Client: What is the target, and how does the starting design sit on it?

Consultant: The target is a universal stress protein from Sandaracinus amylolyticus, possibly just one domain of it, and the binder is a nanobody. Both are numbered sequentially along the chain.

Target: MYKHILAATDFSDLGDRALQKASELAIRLDAKLTFVHVMVSEESASPMYAQHEVRAHVKRLGERLPQHKDVQVELEVRVGDAPTEILAAAEAHDADLIVIATRGERGFAEWLLGSTAERVVRNARRDVLIVT

Starting nanobody: QVQLVESGGGLVQAEGSLRLSCLVSGDTDLIVLMGWYRQAPGKQREFVARIFDSGRIEYADSVRGRFTISKDNSKKTLYLQMGSLQPEDTAVYYCRLLRLKDYWGQGTQVTVSS

Computed backbone of the complex, before any changes:
Amino acid sequence: MYKHILAATDFSDLGDRALQKASELAIRLDAKLTFVHVMVSEESASPMYAQHEVRAHVKRLGERLPQHKDVQVELEVRVGDAPTEILAAAEAHDADLIVIATRGERGFAEWLLGSTAERVVRNARRDVLIVT
Amino acid sequence: QVQLVESGGGLVQAEGSLRLSCLVSGDTDLIVLMGWYRQAPGKQREFVARIFDSGRIEYADSVRGRFTISKDNSKKTLYLQMGSLQPEDTAVYYCRLLRLKDYWGQGTQVTVSS
């Protein structure tokens, strides 16, 4: 069964539901849990500004944690292209499950798999759970 | 690099009160939350209360209205004021601090006699 679950969010409602589902699974499976958020890279941002934003997002991830003590948790904020960084995080943590939400695009795109989720599924080489 | 030291545990009669303290030392940068957990004999460790950096507070249903979590940033101390104590509150109480990973204290024993 899964031993290390990695969940990514963009802090949207759907993204946060992915964290909730991953938490439920990690608790039931006694798995380690990593929460990831990927920030957009900004070429003009100073190193000090980037550190401030990373710190703020780590705290936002922490606010999504389950109350359960038995879950071993890590929080990680990465900077870059979302699917690329999610895949890199999964590799770095040796995660055996990635949990992400599907996102709709404008118009009727709500029923389509978002570009981040599609790229993660296509390239993960491990199980991916899409949360709707 | 972060150390948590609990104090204030002991033996108290039912309906009594205790105040637990957790002194934080070391690198306190980027604290996400602090909290109290407890483990009774033969049971899994369970959540009691937590306070986020934002000041938001959460309690387990079993202690709501009887326990109060608070912190004093100037003293780097987390508190748990426990009132209306019952024998089922008997446990080792652990302080938790989360940065990127969890830190735990060694625990302090609370024993409530009937």

Every structure and outcome here is computed, and nothing is measured. The nanobody lies across a helix, a loop and a strand of the target. On the helix, binder Asp29 and Asp53 form salt bridges with target Arg55 and Lys59, while binder Leu30, Val32 and Phe52 pack alongside. Binder Phe47, Arg50 and Glu58 gather around target Gln67 in the loop. In CDR3, binder Leu98, Leu100 and Lys101 meet the strand at target Glu74 and Leu75.

Client: The first step is R50I. In CDR2, binder Arg50 hydrogen-bonds to the backbone of target Leu65 and Pro66 and packs against Gln67. Does R50I leave predicted binding unchanged?

Consultant: No, it falls sharply, and no reliable bound structure emerges. Isoleucine has no side-chain donors for backbone carbonyls, so the loop probably loses an anchor. The starting design remains the running best.

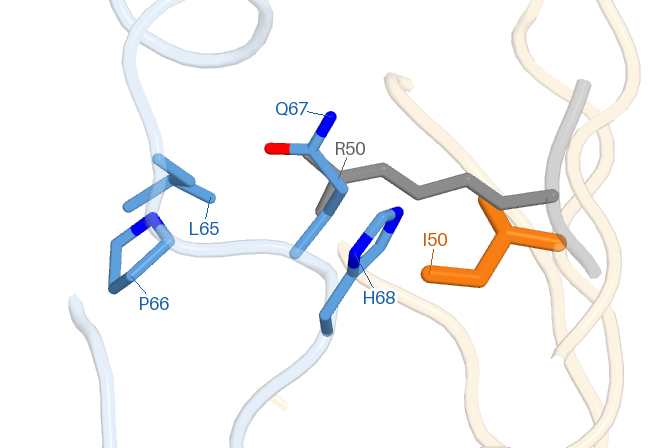
R50I near target Leu65, Pro66, Gln67 and His68, with the old side chain in gray, the new one in orange and the target's residues in blue. Dashes in these pictures mark polar contacts in a single prediction; some don't hold up in repeat predictions, and the text doesn't count them.

Client: Binder Asp102, in CDR3, only grazes target Val73. Suppose D102S were present. Would the nanobody be predicted to bind more poorly?

Consultant: No, better, and D102S joins the running best. Serine is smaller and uncharged, but it grazes Val73 just as lightly, so the contacts don't explain the gain.

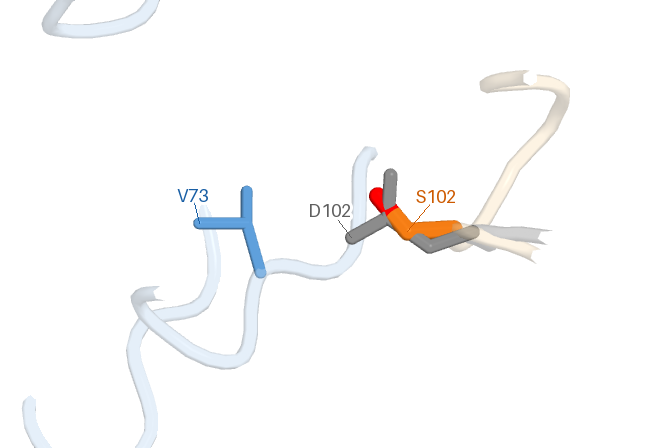
D102S beside target Val73.

Client: R50M replaces the binder arginine that holds the backbone of target Leu65 and Pro66. Relative to the running best, is this variant predicted to be tighter or looser?

Consultant: Much looser, with no dependable placement on the target. Methionine is long and flexible but lacks arginine's charge and donors, which suggests that reach alone is not enough.

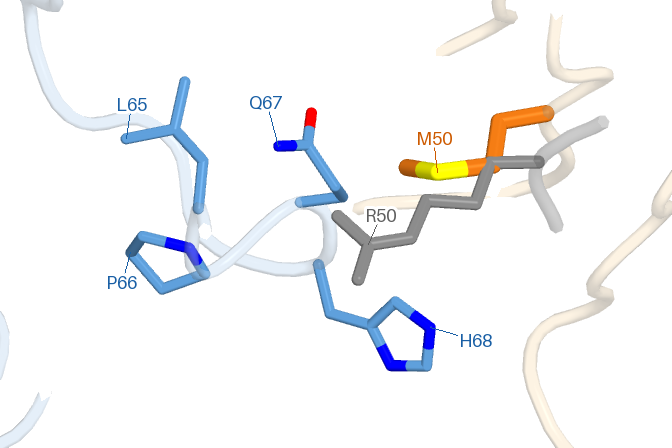
R50M with target Leu65, Pro66, Gln67 and His68.

Client: In CDR1, binder Leu30 rests on target Arg55, Val58 and Lys59. Does L30D leave modelled binding unchanged?

Consultant: No, it goes down. Asp30 packs and forms a salt bridge with target Arg55, but binder Asp29 loses its own bridge to that residue. The leucine's contacts with Val58 and Lys59 go too, although binder Val32 picks up Val58. In this setting, the change seems to swap one bridge for another at the cost of packing.

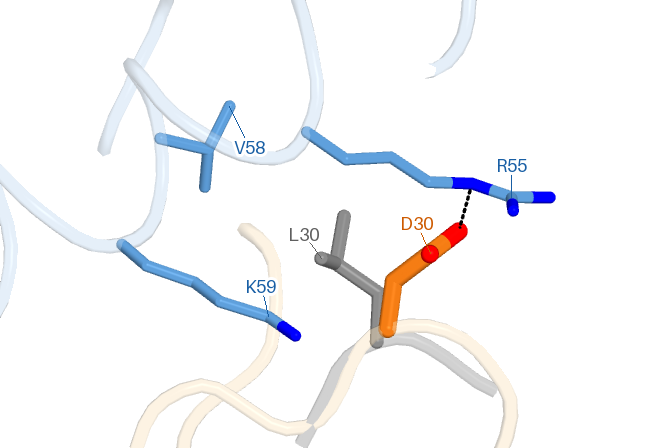
L30D against target Arg55, Val58 and Lys59.

Client: Binder Phe52 packs on target Glu63, binder Arg56 forms a salt bridge with it, and binder Arg96 brushes target Leu65 and Val71. Suppose F52I/R56F/R96L were present. Would predicted binding be poorer?

Consultant: Yes, far poorer, and the docking becomes uncertain. Losing both a ring and a positive charge beside Glu63 is a plausible cause, but this step cannot separate the three changes.

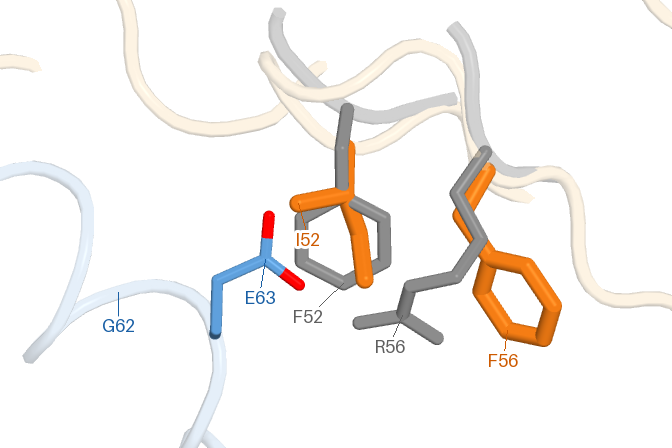
F52I and R56F, overlaid on the earlier pose, near target Gly62 and Glu63.

Client: F52M alters only the binder ring that lies against target Glu63. Is it expected to be tighter or looser than the running best?

Consultant: Looser. Met52 still packs on Glu63, so the partner is the same. A flat, rigid ring may cover this part of the helix better than a flexible chain.

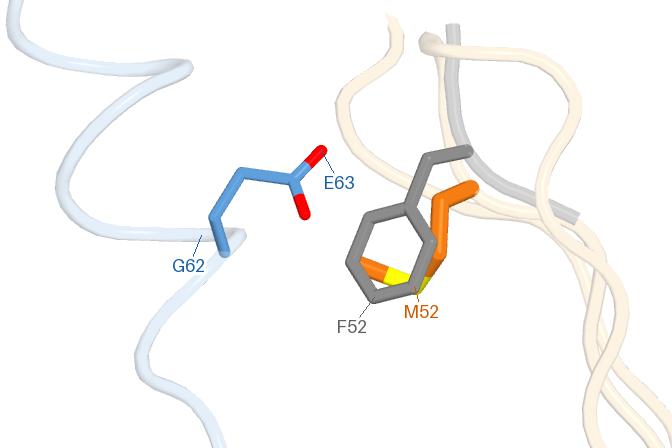
F52M beside target Gly62 and Glu63.

Client: Binder Leu33 lightly touches target Gly62 and Leu65, binder Arg50 bonds to the loop backbone, and binder Ser102 skims target Val73. Does L33M/R50K/S102R leave computed binding unchanged?

Consultant: No, it drops steeply, leaving no trustworthy complex. Lysine keeps the charge at position 50 but lacks arginine's broad fan of donors. That would fit the earlier losses there, though either accompanying change could also be responsible.

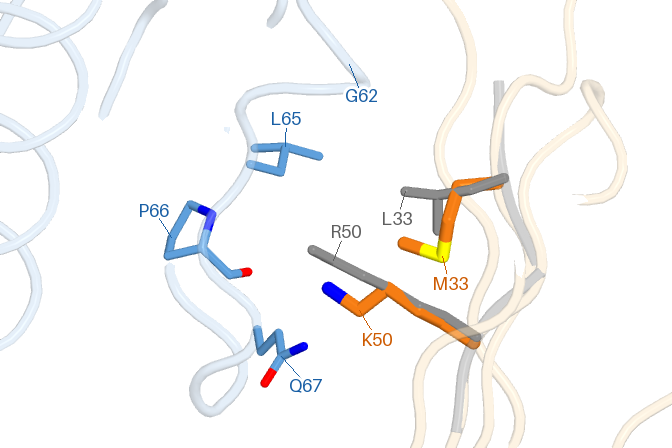
R50K and L33M, overlaid on the earlier pose, with target Gly62, Leu65, Pro66 and Gln67.

Client: Suppose S102Q alone were present, where binder Ser102 has only that faint contact with target Val73. Would the prediction be poorer?

Consultant: Yes, much poorer, with no settled binding mode. So slight a contact doesn't explain it. Perhaps a longer side chain disturbs the shape of CDR3.

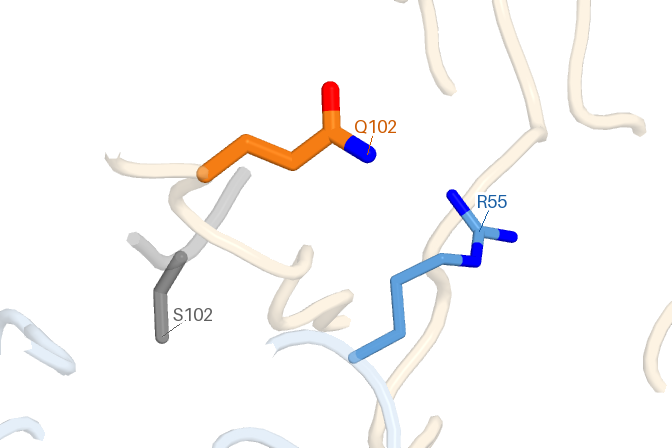
S102Q, overlaid on the earlier pose, with target Arg55.

Client: In CDR2, binder Ser54 just reaches target Glu63. Relative to the running best, is S54R predicted to be tighter or looser?

Consultant: Far looser, and its position on the target is unclear. Arginine could in principle pair with the glutamate, but it may be too bulky for this turn of CDR2.

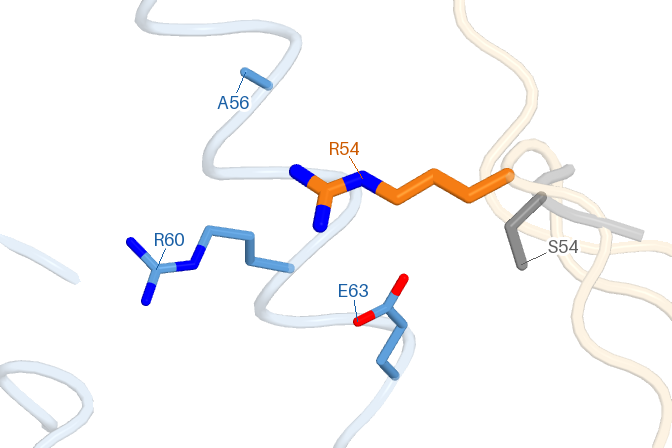
S54R near target Ala56, Arg60 and Glu63.

Client: Binder Lys101, in CDR3, now sits in light contact with target Val73 and Glu74. Does K101P leave predicted binding unchanged?

Consultant: No, it falls a long way, and no convincing complex forms. Proline removes a positive charge near Glu74, loses a backbone NH and restricts the chain. Any of these might unsettle CDR3 against the strand.

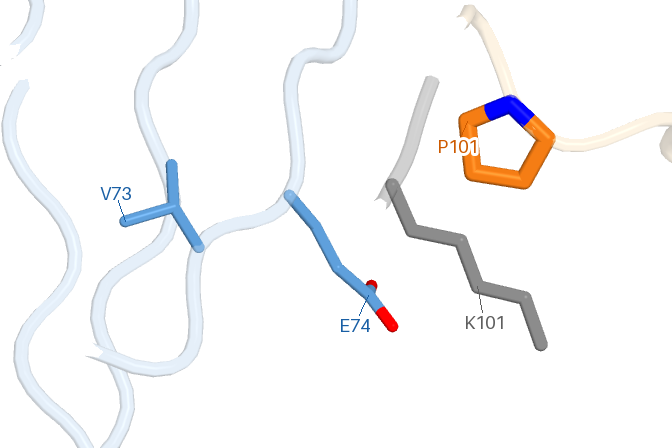
K101P, overlaid on the earlier pose, beside target Val73 and Glu74.

Client: Nearby, binder Leu98 packs against target Leu75. Suppose L98R were present. Would modelled binding be poorer?

Consultant: No, better, and L98R is carried into the running best. Arg98 keeps the Leu75 contact, adds packing on target Leu65 and hydrogen-bonds to the backbone of target Val73. It probably suits the spot because its long stem lies against hydrophobic side chains while its tip reaches an exposed carbonyl.

The rest of the interface shifts too. Binder Tyr37 gains a hydrogen bond to the backbone of target Gln67, binder Arg45 moves from target Asp70 to Lys69, and binder Phe52 adds target Gly62. Binder Val32 and Leu100 lose contact with target Lys59 and Val58, respectively.

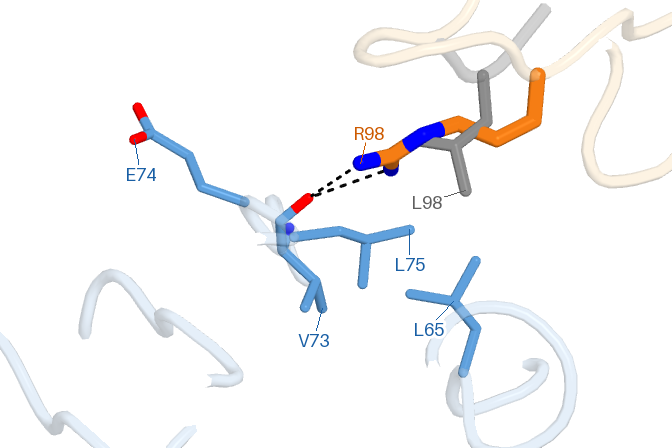
L98R among target Leu65, Val73, Glu74 and Leu75.

Client: In this design, binder Ser54 hydrogen-bonds to target Glu63. Is S54T expected to be tighter or looser than the running best?

Consultant: Much looser, without a reliable placement. Threonine keeps the hydroxyl, so its extra methyl group may crowd the turn or point the hydroxyl away.

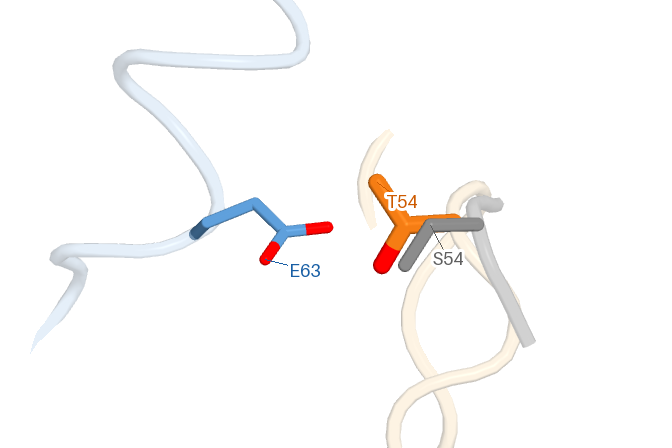
S54T, overlaid on the earlier pose, beside target Glu63.

Client: And at the same binder serine, bonded to target Glu63, does S54N leave computed binding unchanged?

Consultant: No, it drops heavily, and again the docking is unresolved. Asparagine can donate a hydrogen bond, but like arginine and threonine it is larger than serine. Limited room would account for all three.

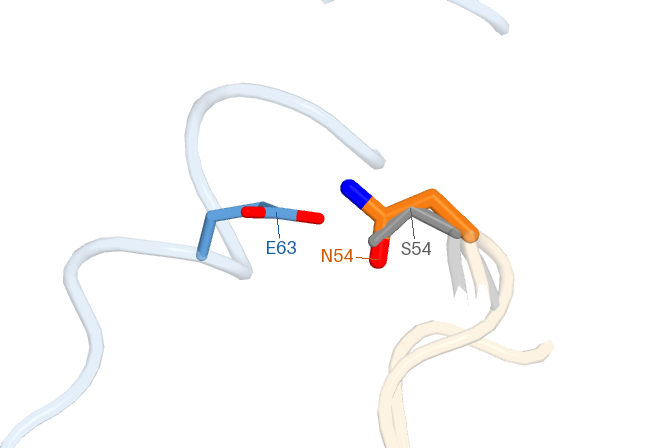
S54N, overlaid on the earlier pose, beside target Glu63.

Client: Along the helix, binder Leu30 packs on target Arg55 and Lys59, binder Val32 on Gly62, and binder Phe52 on Gly62 and Glu63. Suppose L30I/V32I/F52I were present. Would predicted binding be poorer?

Consultant: Yes, by a wide margin, with no credible bound arrangement. All three stay hydrophobic, so shape is the likely problem. Loss of the ring is a suspect, given F52M, but no one change can be blamed.

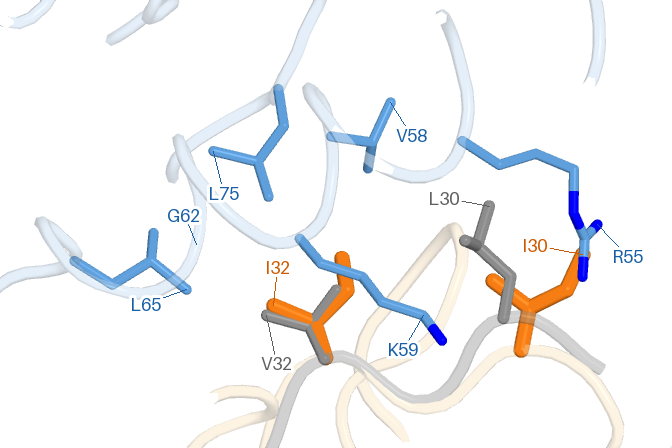
L30I and V32I, overlaid on the earlier pose, with target Arg55, Val58, Lys59, Gly62, Leu65 and Leu75.

Client: In CDR1, binder Asp29 forms a salt bridge with target Arg55. Relative to the running best, is D29Y modelled as tighter or looser?

Consultant: Far looser, and no clear complex is predicted. Tyrosine puts a bulky neutral ring where a small acid faces a basic patch, so both size and charge may matter.

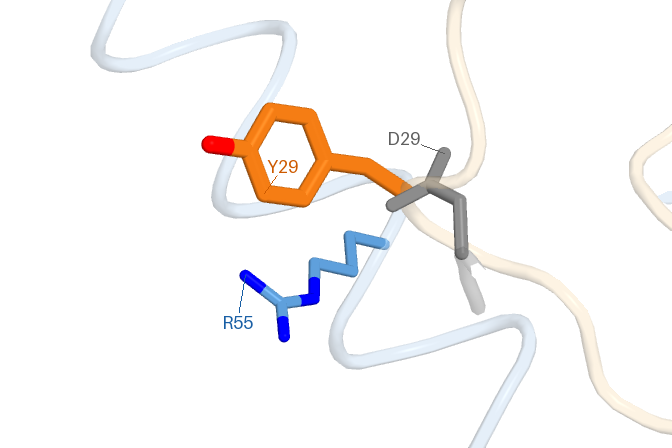
D29Y near target Arg55.

Client: Binder Leu30 lies on target Arg55 and Lys59. Binder Arg56 has a salt bridge to target Glu63 and a hydrogen bond to its backbone, while binder Ser102 has no steady partner. Does L30D/R56K/S102D leave predicted binding unchanged?

Consultant: No, it goes up, and all three enter the running best. Asp30 only brushes Arg55 and Lys59, Lys56 only brushes Glu63, and Asp102 has no stable contact. Binder Asp29 also loses its bridge to Arg55, and binder Phe52 comes off Gly62.

The contacts don't explain the gain, and no single change can take the credit. L30D alone lowered the prediction earlier, and S102D reverses an earlier improvement, so their effects apparently depend on the surrounding sequence.

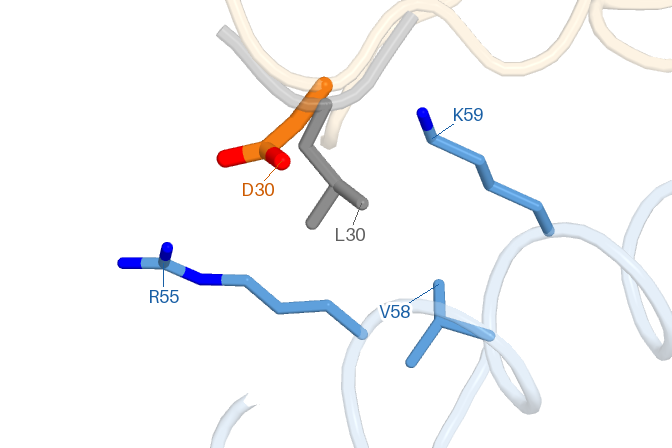
L30D with target Arg55, Val58 and Lys59.

Client: Binder Phe52 still packs against target Glu63. Suppose F52W were present. Would expected binding be poorer?

Consultant: Yes, much poorer, with no firm placement. Tryptophan is aromatic but larger. Together with F52M, this suggests a space that suits phenylalanine's particular size and shape.

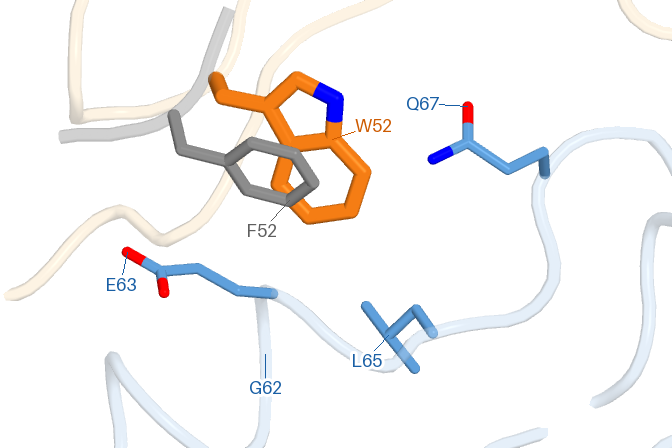
F52W near target Gly62, Glu63, Leu65 and Gln67.

Client: In CDR2, binder Glu58 hydrogen-bonds to target Gln67. Is E58V predicted to be tighter or looser than the running best?

Consultant: Far looser. Val58 makes only a glancing contact with Gln67. It is short and cannot accept a hydrogen bond from the glutamine's amide, which probably weakens the hold on the loop.

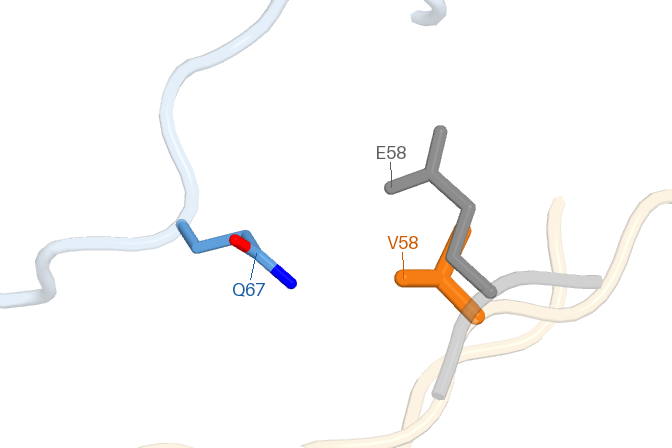
E58V beside target Gln67.

Client: Which design comes out best overall?

Consultant: The one carrying L30D/R56K/L98R, with position 102 back at its original aspartate. It is predicted to bind far better than the start, and its interface is modelled with confidence.

Final nanobody: QVQLVESGGGLVQAEGSLRLSCLVSGDTDDIVLMGWYRQAPGKQREFVARIFDSGKIEYADSVRGRFTISKDNSKKTLYLQMGSLQPEDTAVYYCRLRRLKDYWGQGTQVTVSS

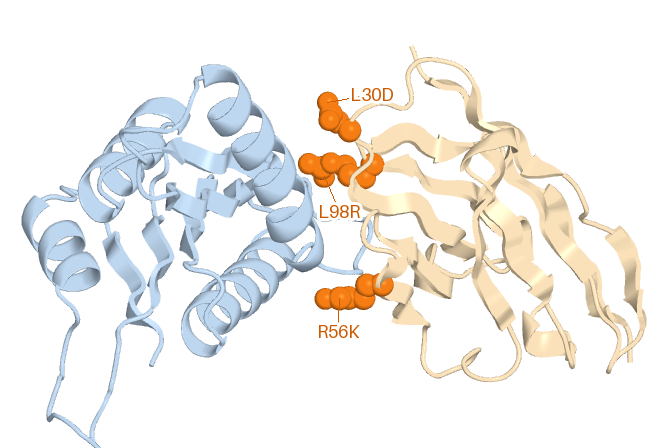
The whole final complex, with the target in pale blue, the binder in pale orange and side chains that differ from the start as orange spheres.

Client: So what does this target want from a binder?

Consultant: The predictions favor a polar grip on the target's loop. Binder Arg50 bonds to the backbone of Leu65 and Pro66, and binder Glu58 to Gln67. The framework helps, with binder Phe47 against Gln67, Tyr37 bonded to its backbone, and Tyr37, Arg45 and Trp104 against target Lys69. At binder position 98 they favor arginine, which packs on target Leu65 and reaches the backbone of Val73.

On the helix, they favor a close fit: binder Val32 on target Gly62, binder Phe52 and a small Ser54 at target Glu63, and acidic binder Asp53 paired with target Lys59. Binder positions 30 and 102 depend on context, and lysine at 56 is supported only in combination.

The predictions argue against hydrophobic replacements at binder positions 50 and 58, larger residues at 54, and methionine or tryptophan at 52. They also disfavor tyrosine at 29, proline at 101 and glutamine at 102.